# Side-chain edits to a nanobody directed at a DUF2849 protein

The target was a DUF2849 domain-containing protein from Alphaproteobacteria, and the sequence used may represent a single domain of it. The site combined a short, acidic helical segment with neighbouring loops. The binder was a nanobody (VHH), numbered here sequentially along the chain rather than by an antibody scheme. All structures and outcomes were computed, and binding was never measured.

Target sequence: MARAFRPVVLTANDLVEGDVVWWTGTVWSRDVAEAAVFETPEAAEAAEAALNTPEHAACTVGIVRVEVEMRDGAPFPTLRREQIRAERRPTFDYLPTSKVSEAA

Starting design: QVQLQESGGGLVQPGGSLRLSCAASGFTLNDYINRWYRQAPGEEREFVAFISRYSREINYADSVKGRFTISRDNGKNTLYLQMNSLKPEDTAVYFCVARDDYYRESWGQGTQVTVSS

This is the structural model for those sequences.
């Protein structure tokens, strides 16, 4: 029997700030919409192996695969728990006009 | 404050081309993900194109792939949609959208594109 592989992205937490981050193929981003999508188990495994370096271990923890589907041109987690992690909603409904933090 | 203003819409014959512009003020467009959406009368809003921060990733709806090109000019703080080989089915109001990593969105007011003989 063949088992269907679902596309995945890689997520972790920033070591210093604890923020949820997503691997873009070149850098970590705070927005899942920028995540690299891996369509095969082999591609996902290769990407995880490439991140297994002292350089990445110095900045992130807990690298794991998260299953996604494509919505509006970008990956979207299929599990509700991961959707909540990805949304990063503030506690209050307000929009800072000039002070959006994008710390790397 | 934060504003997006679309322009470049108009009437064009089938097979023609238009370039839409979306000028941003009050923020740096390249620091956000950007999308184009469109909405025809009586239809739900439809995704058209996506560009990530720093242009790392670009994606399109299947219906426009190969005909439309999204791009961003950081010097002008402007998002573009180059639309080629236009079809009557592309007739809609086109909106640009910028989203930050807190899922806060800024929408333009839209620009009308009409593809008709």
């Amino acid at each position: 029997m063949a088992r269907a592989f679902r596309p995945v992205v890689l997520t972790a937490n920033d070591l210093v700030e604890g923020d949820v981050v997503w691997w873009t193929g070149t850098v970590w981003s705070r927005d899942v919409a920028e995540a690299a999508v891996f369509e095969t188990p082999e591609a996902a495994e290769a990407a995880e192996a490439a991140l297994n370096t002292p350089e990445h271990a110095a900045c992130t923890v807990g690298i794991v695969r998260v299953e996604v589907e494509m919505r509006d041109g970008a990956p979207f987690p299929t599990l509700r728990r991961e959707q909540i992690r990805a949304e990063r909603r503030p506690t209050f409904d307000y929009l800072p006009t000039s002070k959006v933090s994008e710390a790397a | 404050q934060v504003q997006l203003q679309e322009s470049g819409g108009g009437l064009v014959q089938p097979g023609g081309s238009l370039r839409l512009s979306c000028a941003a003020s009050g923020f740096t467009l390249n620091d956000y993900i950007n999308r184009w959406y469109r909405q025809a009368p009586g239809e739900e809003r439809e995704f058209v194109a996506f560009i990530s921060r720093y242009s790392r990733e670009i994606n399109y709806a299947d219906s426009v792939k190969g005909r439309f090109t999204i791009s961003r000019d950081n010097g002008k703080n402007t998002l573009y949609l180059q639309m080629n080989s236009l079809k009557p089915e592309d007739t809609a109001v086109y909106f640009c959208v910028a989203r930050d990593d807190y899922y806060r969105e800024s929408w333009g007011q839209g620009t009308q594109v009409t593809v008709s003989s």

In the starting model, binder R35, Y37, F47, F50 and N59 gathered around target D72, G73 and A74. On the helix, binder I33 and F50 lay against target A33, and binder R53 engaged target E34. From CDR3, R99 and D101 formed salt bridges with target D31 and R30, respectively, while Y102 and Y103 rested on target R88 and E87. Each mutant was made from the best design so far, the incumbent, and compared with it.

(1) R56H left predicted affinity essentially unchanged. Binder R56, in CDR2, had only grazed target T24, T26, V27 and E34, and the histidine grazed T24 and T26 in a shifted pose. The arginine had apparently contributed little that histidine could not supply. The starting design remained the incumbent.

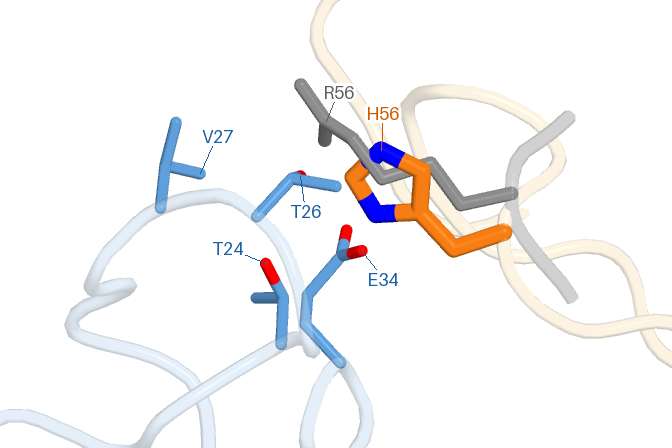
R56H is shown with the old side chain in gray, the new one in orange and target T24, T26, V27 and E34 in blue. In every panel, a dashed line is a polar contact in that particular model; only those that persist from model to model count as bonds in the text.

(2) R35Y was predicted to weaken binding greatly and was not kept. This CDR1 arginine had lain against target D72 and hydrogen-bonded to its backbone, whereas the mutant could not be placed reliably on the target. A rigid, neutral ring was probably a poor substitute for a flexible, positive side chain beside an aspartate.

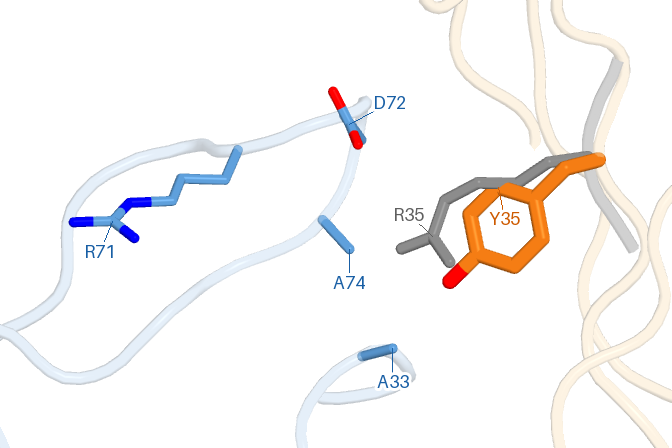
R35Y is overlaid on the earlier pose beside target A33, R71, D72 and A74.

(3) With D31N/R104Q, predicted affinity was much lower, and the incumbent stood. Binder D31, in CDR1, had made no stable contact, and R104, in CDR3, had only brushed target P96 and V100. The mutant had no dependable binding mode, which such sparse contacts did not explain.

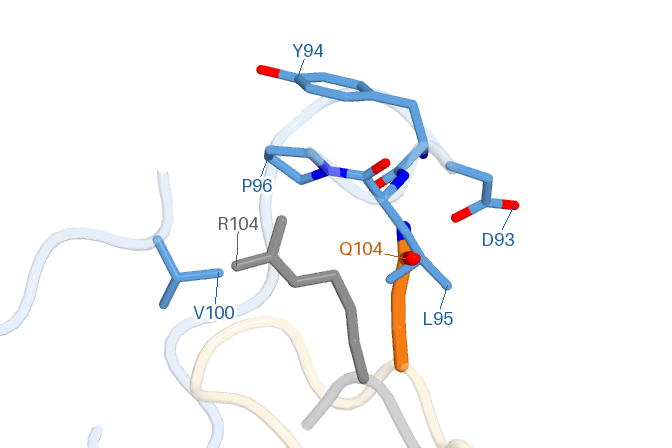
R104Q is superimposed on the earlier pose near target Y94, L95, P96 and V100.

(4) R53G/D101I sharply lowered predicted affinity and was discarded. Binder R53, in CDR2, had held target E34 through packing, a salt bridge and a backbone hydrogen bond, while D101 had paired with target R30. No convincing complex emerged. Loss of charge pairing was a plausible cause, although the effects of the two edits could not be separated.

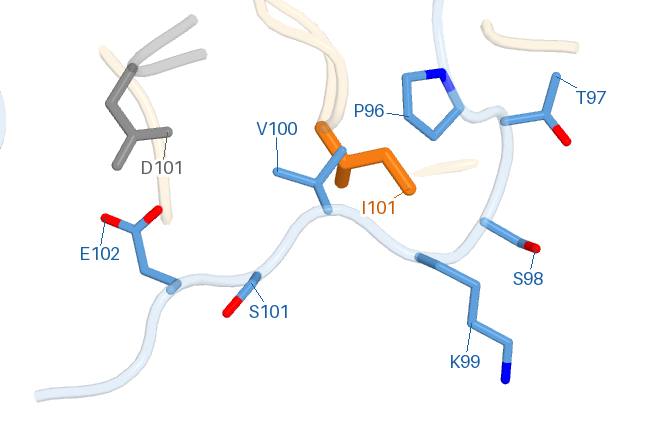
D101I is laid onto the earlier pose alongside target residues P96 to E102.

(5) D31A/Y32D gave far weaker predicted binding and was set aside. Neither CDR1 residue had touched the target consistently, so direct contacts did not account for the mutant's uncertain placement. The edits may have disturbed the conformation of the binder loop.

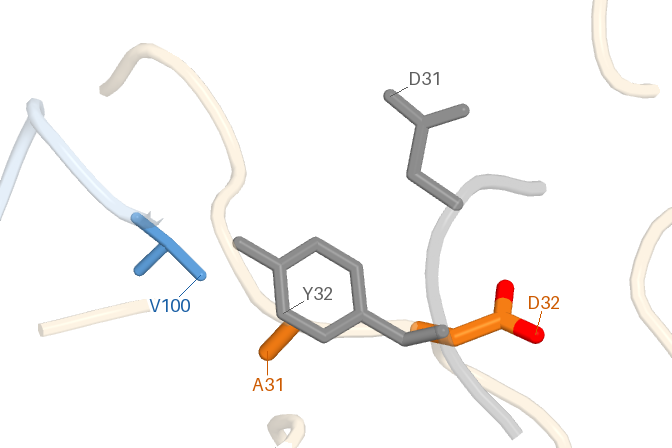
D31A and Y32D are overlaid on the earlier pose with target V100.

(6) For R35G, predicted affinity fell steeply, and the incumbent was retained. Glycine removed the side chain that had met target D72, and the model found no reliable pose. Taken with R35Y, this suggested that the position needed the reach and charge of arginine, since crowding alone could not explain both results.

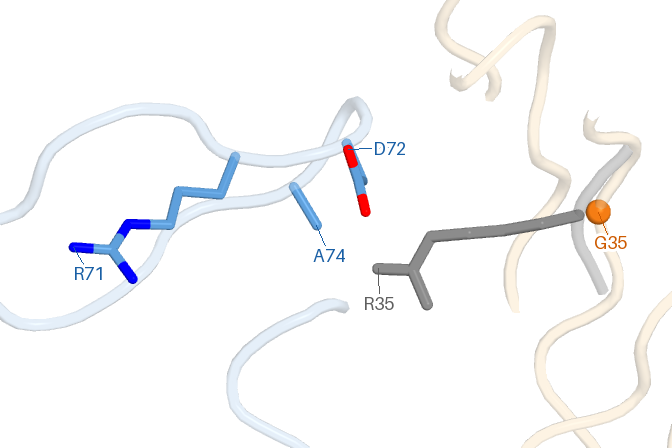
R35G is placed on the earlier pose next to target R71, D72 and A74.

(7) S52L/R56D was predicted to weaken binding severely and was dropped. Both CDR2 residues had been in marginal contact with target E34, and the mutant's position was poorly defined. Leucine may have crowded that glutamate, or aspartate may have repelled it, but the pair did not distinguish these possibilities.

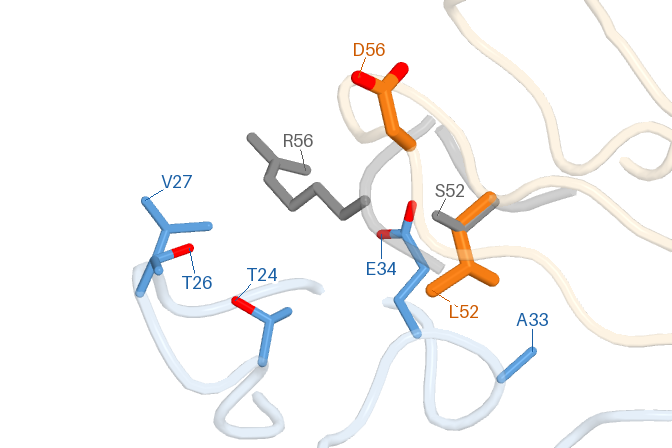
S52L and R56D are superimposed on the earlier pose among target T24, T26, V27, A33 and E34.

(8) N59Y/R104Y had a much lower predicted affinity and was not pursued. Binder N59, in CDR2, had sat against target G73 and hydrogen-bonded to its backbone, while R104 had skimmed target P96 and V100. No trustworthy pose remained. Tyrosine may have been too large to replace the asparagine, though either edit could have been responsible.

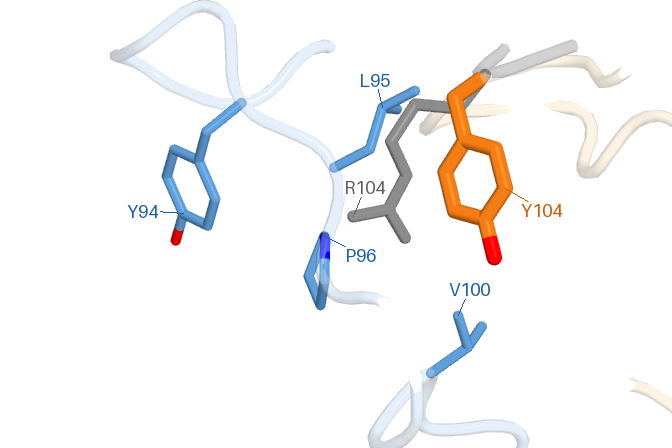
R104Y is laid onto the earlier pose near target Y94, L95, P96 and V100.

(9) E57Q/D101G was predicted to strengthen binding greatly, and the mutant became the incumbent. Binder E57, in CDR2, had made no lasting contact, but Q57 hydrogen-bonded to the backbones of target T24 and E34 and lay against E34 and A35. A neutral amide can donate hydrogen bonds that a carboxylate cannot, and it probably approached this acidic surface more readily. In CDR3, G101 gave up the salt bridge to target R30 and only brushed R88. The pose shifted, and because both edits removed a negative charge, either or both could have produced the gain.

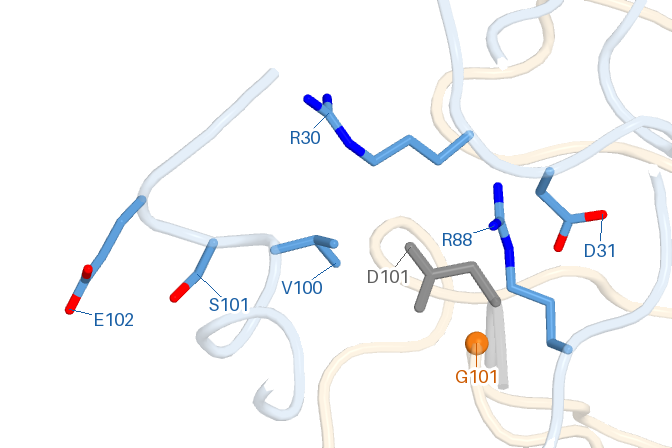
D101G is shown with target R30, D31, R88 and V100 to E102.

(10) S52A lowered predicted affinity relative to the new incumbent and was not adopted. Binder S52 now rested against target E34, which alanine scarcely reached. The serine hydroxyl seemed to provide a close, polar fit beside the glutamate.

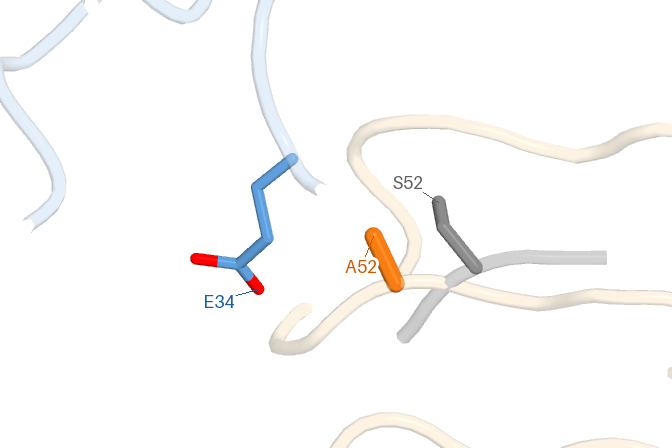
S52A is shown beside target E34.

(11) With R56W, predicted affinity was higher, and the edit was carried forward alongside E57Q/D101G. In the incumbent, binder R56 had contacted target T24 and hydrogen-bonded to T26. Tryptophan lost that bond but lay across target T24, V27 and E34. Its broad ring probably covered the nonpolar parts of those residues well enough to outweigh the loss. The smaller histidine had brought no gain here, although it was tried before the pose changed in mutant 9.

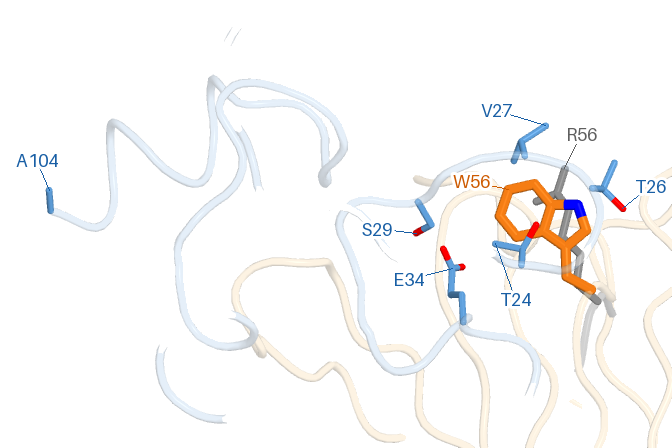
R56W is shown among target T24, T26, V27, S29 and E34.

(12) G101A made no appreciable difference to predicted affinity, so glycine stayed. Binder G101 had lightly touched target D31 and Y94, and alanine was similarly loose against target D31 and P90. Elsewhere, binder D31 gained contact with target P96, and binder R53 formed a hydrogen bond to target S29, without evident net benefit. Position 101 appeared to have room for a methyl group but little use for one.

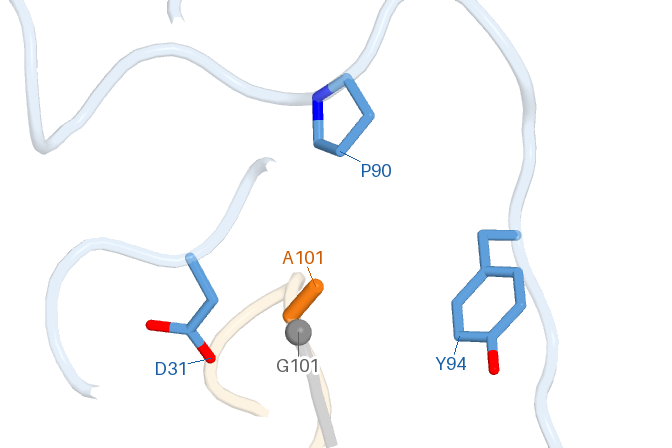
G101A is shown with target D31, P90 and Y94.

(13) R35W greatly weakened predicted binding and was rejected. Tryptophan preserved the hydrogen bond to the backbone of target D72 but lost the packing against that residue, and a new contact between binder Y103 and target D31 did not compensate. The hydrogen bond alone was apparently insufficient. Like the tyrosine and glycine mutants, this pointed to a need for arginine's shape or charge.

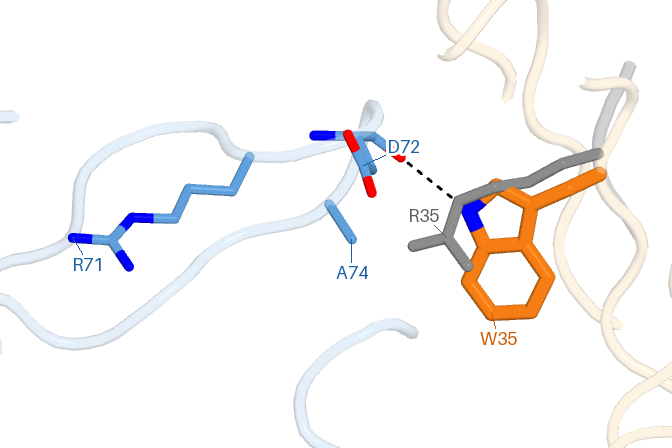
R35W is shown next to target R71, D72 and A74.

(14) For N59L/R104K, predicted affinity was far lower, and neither edit was kept. Leucine could not reproduce the side-chain hydrogen bond from binder N59 to the backbone of target G73, and lysine replaced an arginine that by now lay against target V100. The mutant could not be positioned with confidence, and either change might have been the cause.

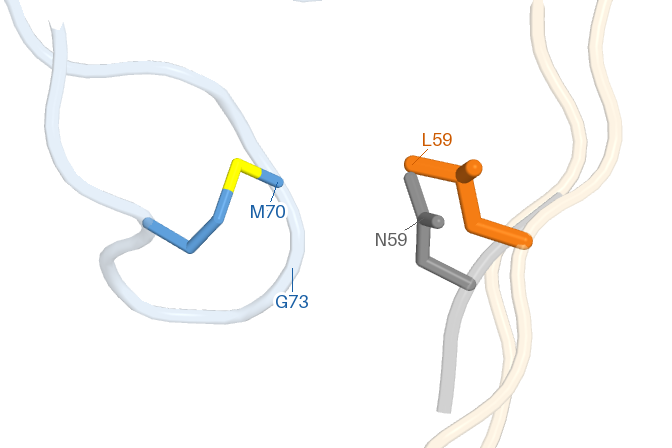
N59L is shown with target M70 and G73.

(15) Y102V/R104W was predicted to bind much more weakly, leaving the incumbent in place. In an altered pose, binder residue 102 moved from target R89 to E87, and residue 104 from target V100 to P96 and K99. Binder Y103 gained a hydrogen bond to the backbone of target R89, but the salt bridge between binder R99 and target D31 disappeared. The new CDR3 contacts seemed a poor exchange for the old, though neither edit could be singled out.

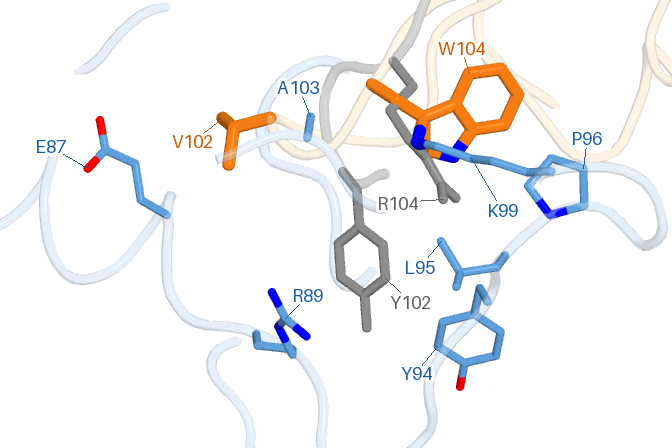
Y102V and R104W are shown with target residues including E87, R89, P96 and K99.

(16) F50Q caused a large fall in predicted affinity and was discarded. This CDR2 phenylalanine had spanned target A33, G73 and A74, linking the helix to the region around D72, and the glutamine mutant had no well-defined pose. These small residues probably offered a surface better suited to a flat, hydrophobic ring than to a flexible amide.

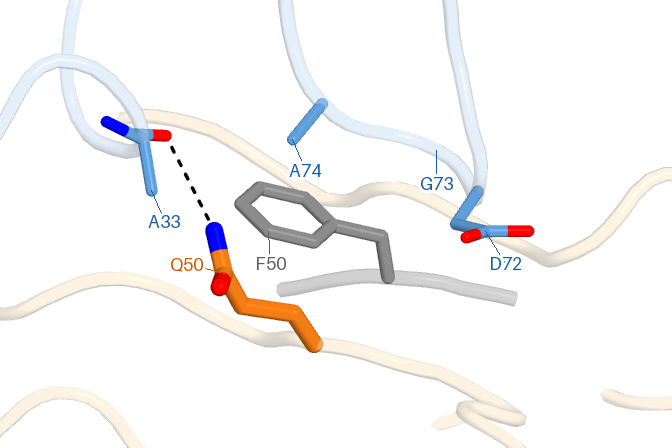
F50Q is shown among target A33, D72, G73 and A74.

(17) S52I was predicted to weaken binding drastically, and serine was retained. Where binder S52 had fitted against target E34, the branched isoleucine presumably lacked room, and no reliable complex was obtained. Crowding would also be consistent with the earlier leucine-containing mutant, while the milder loss with alanine suggested that too little bulk was less costly than too much.

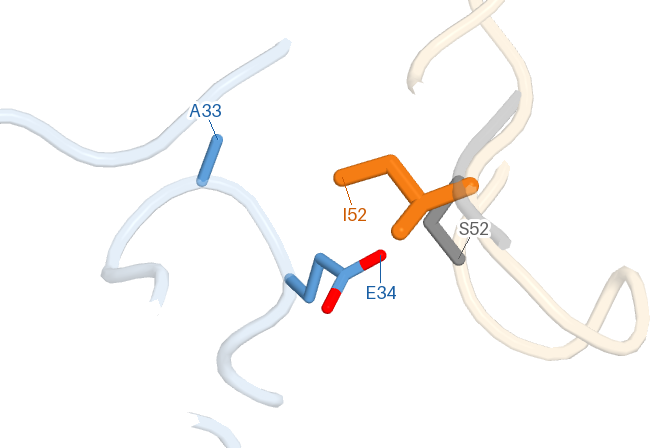
S52I is overlaid on the earlier pose beside target A33 and E34.

(18) With Y32V/R53I, predicted affinity was much lower, and the incumbent held. Binder Y32 had come to rest on target L95, and R53 still formed its salt bridge and backbone hydrogen bond with target E34. The mutant's placement was uncertain. Valine may have been too short to reach L95, and isoleucine could not pair with the glutamate, but the share of each was unknown.

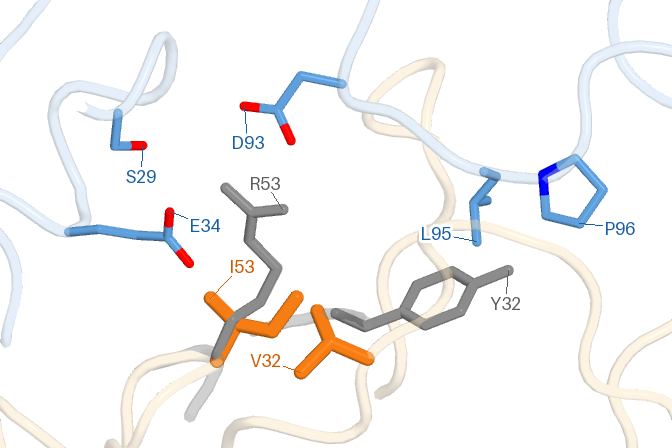
Y32V and R53I are superimposed on the earlier pose with target S29, E34, D93, L95 and P96.

(19) R53H/Y102L strongly reduced predicted affinity and was not carried forward. Histidine still lay against target E34 but lacked the salt bridge and backbone hydrogen bond. The pose shifted, binder L102 met target D93 where Y102 had met R89, and binder Q57 lost its contact with target A35. Every replacement of R53 was thus consistent with a need for its charge, although each had come with a second edit.

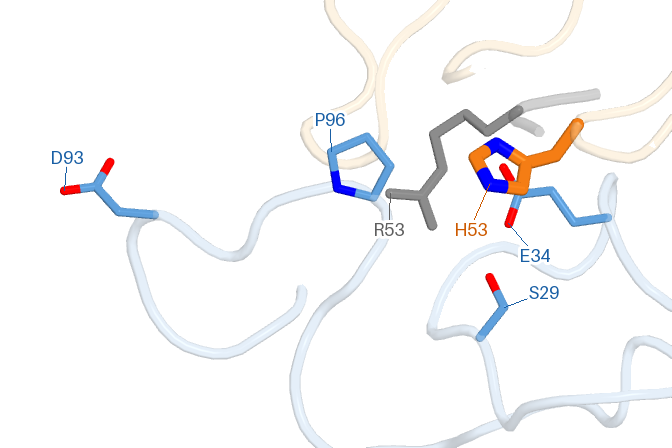
R53H is shown with target S29, E34, D93 and P96.

The best design overall was mutant 11, which carried R56W/E57Q/D101G. Its predicted affinity was far higher than that of the starting design, and its interface was modelled with confidence.

Final design: QVQLQESGGGLVQPGGSLRLSCAASGFTLNDYINRWYRQAPGEEREFVAFISRYSWQINYADSVKGRFTISRDNGKNTLYLQMNSLKPEDTAVYFCVARDGYYRESWGQGTQVTVSS

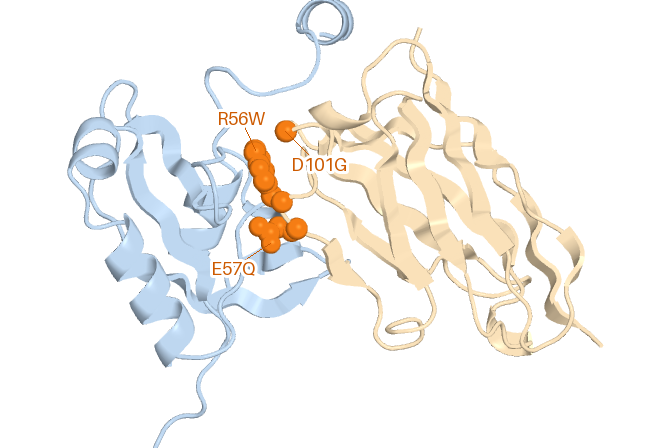
The final complex is shown with the target in pale blue, the binder in pale orange and the side chains that differ from the start as orange spheres.

Taken together, the predictions favored a binder that engaged both the target's D72–A74 segment and the acidic surface around E34. The first was served by arginine at binder position 35 and a hydrophobic ring at 50, both supported by single edits. Binder N59 added a hydrogen bond to the target backbone but was edited only in pairs, and the framework contacts from Y37 and F47 went untested. Around target E34, the favored binder residues were a small, polar serine at 52, an arginine at 53, a broad aromatic at 56 and a neutral hydrogen-bond donor at 57, with the evidence for 53 and 57 resting on paired edits. In CDR3, glycine and alanine served about equally at 101, and the favored arrangement kept R99 paired with target D31, Y102 on target R89 and R104 on target V100. The predictions argued against replacing binder R35, enlarging S52 or putting a polar amide in place of F50 and, less directly, against placing acidic side chains near target E34 or giving up the salt bridges to target D31 and E34.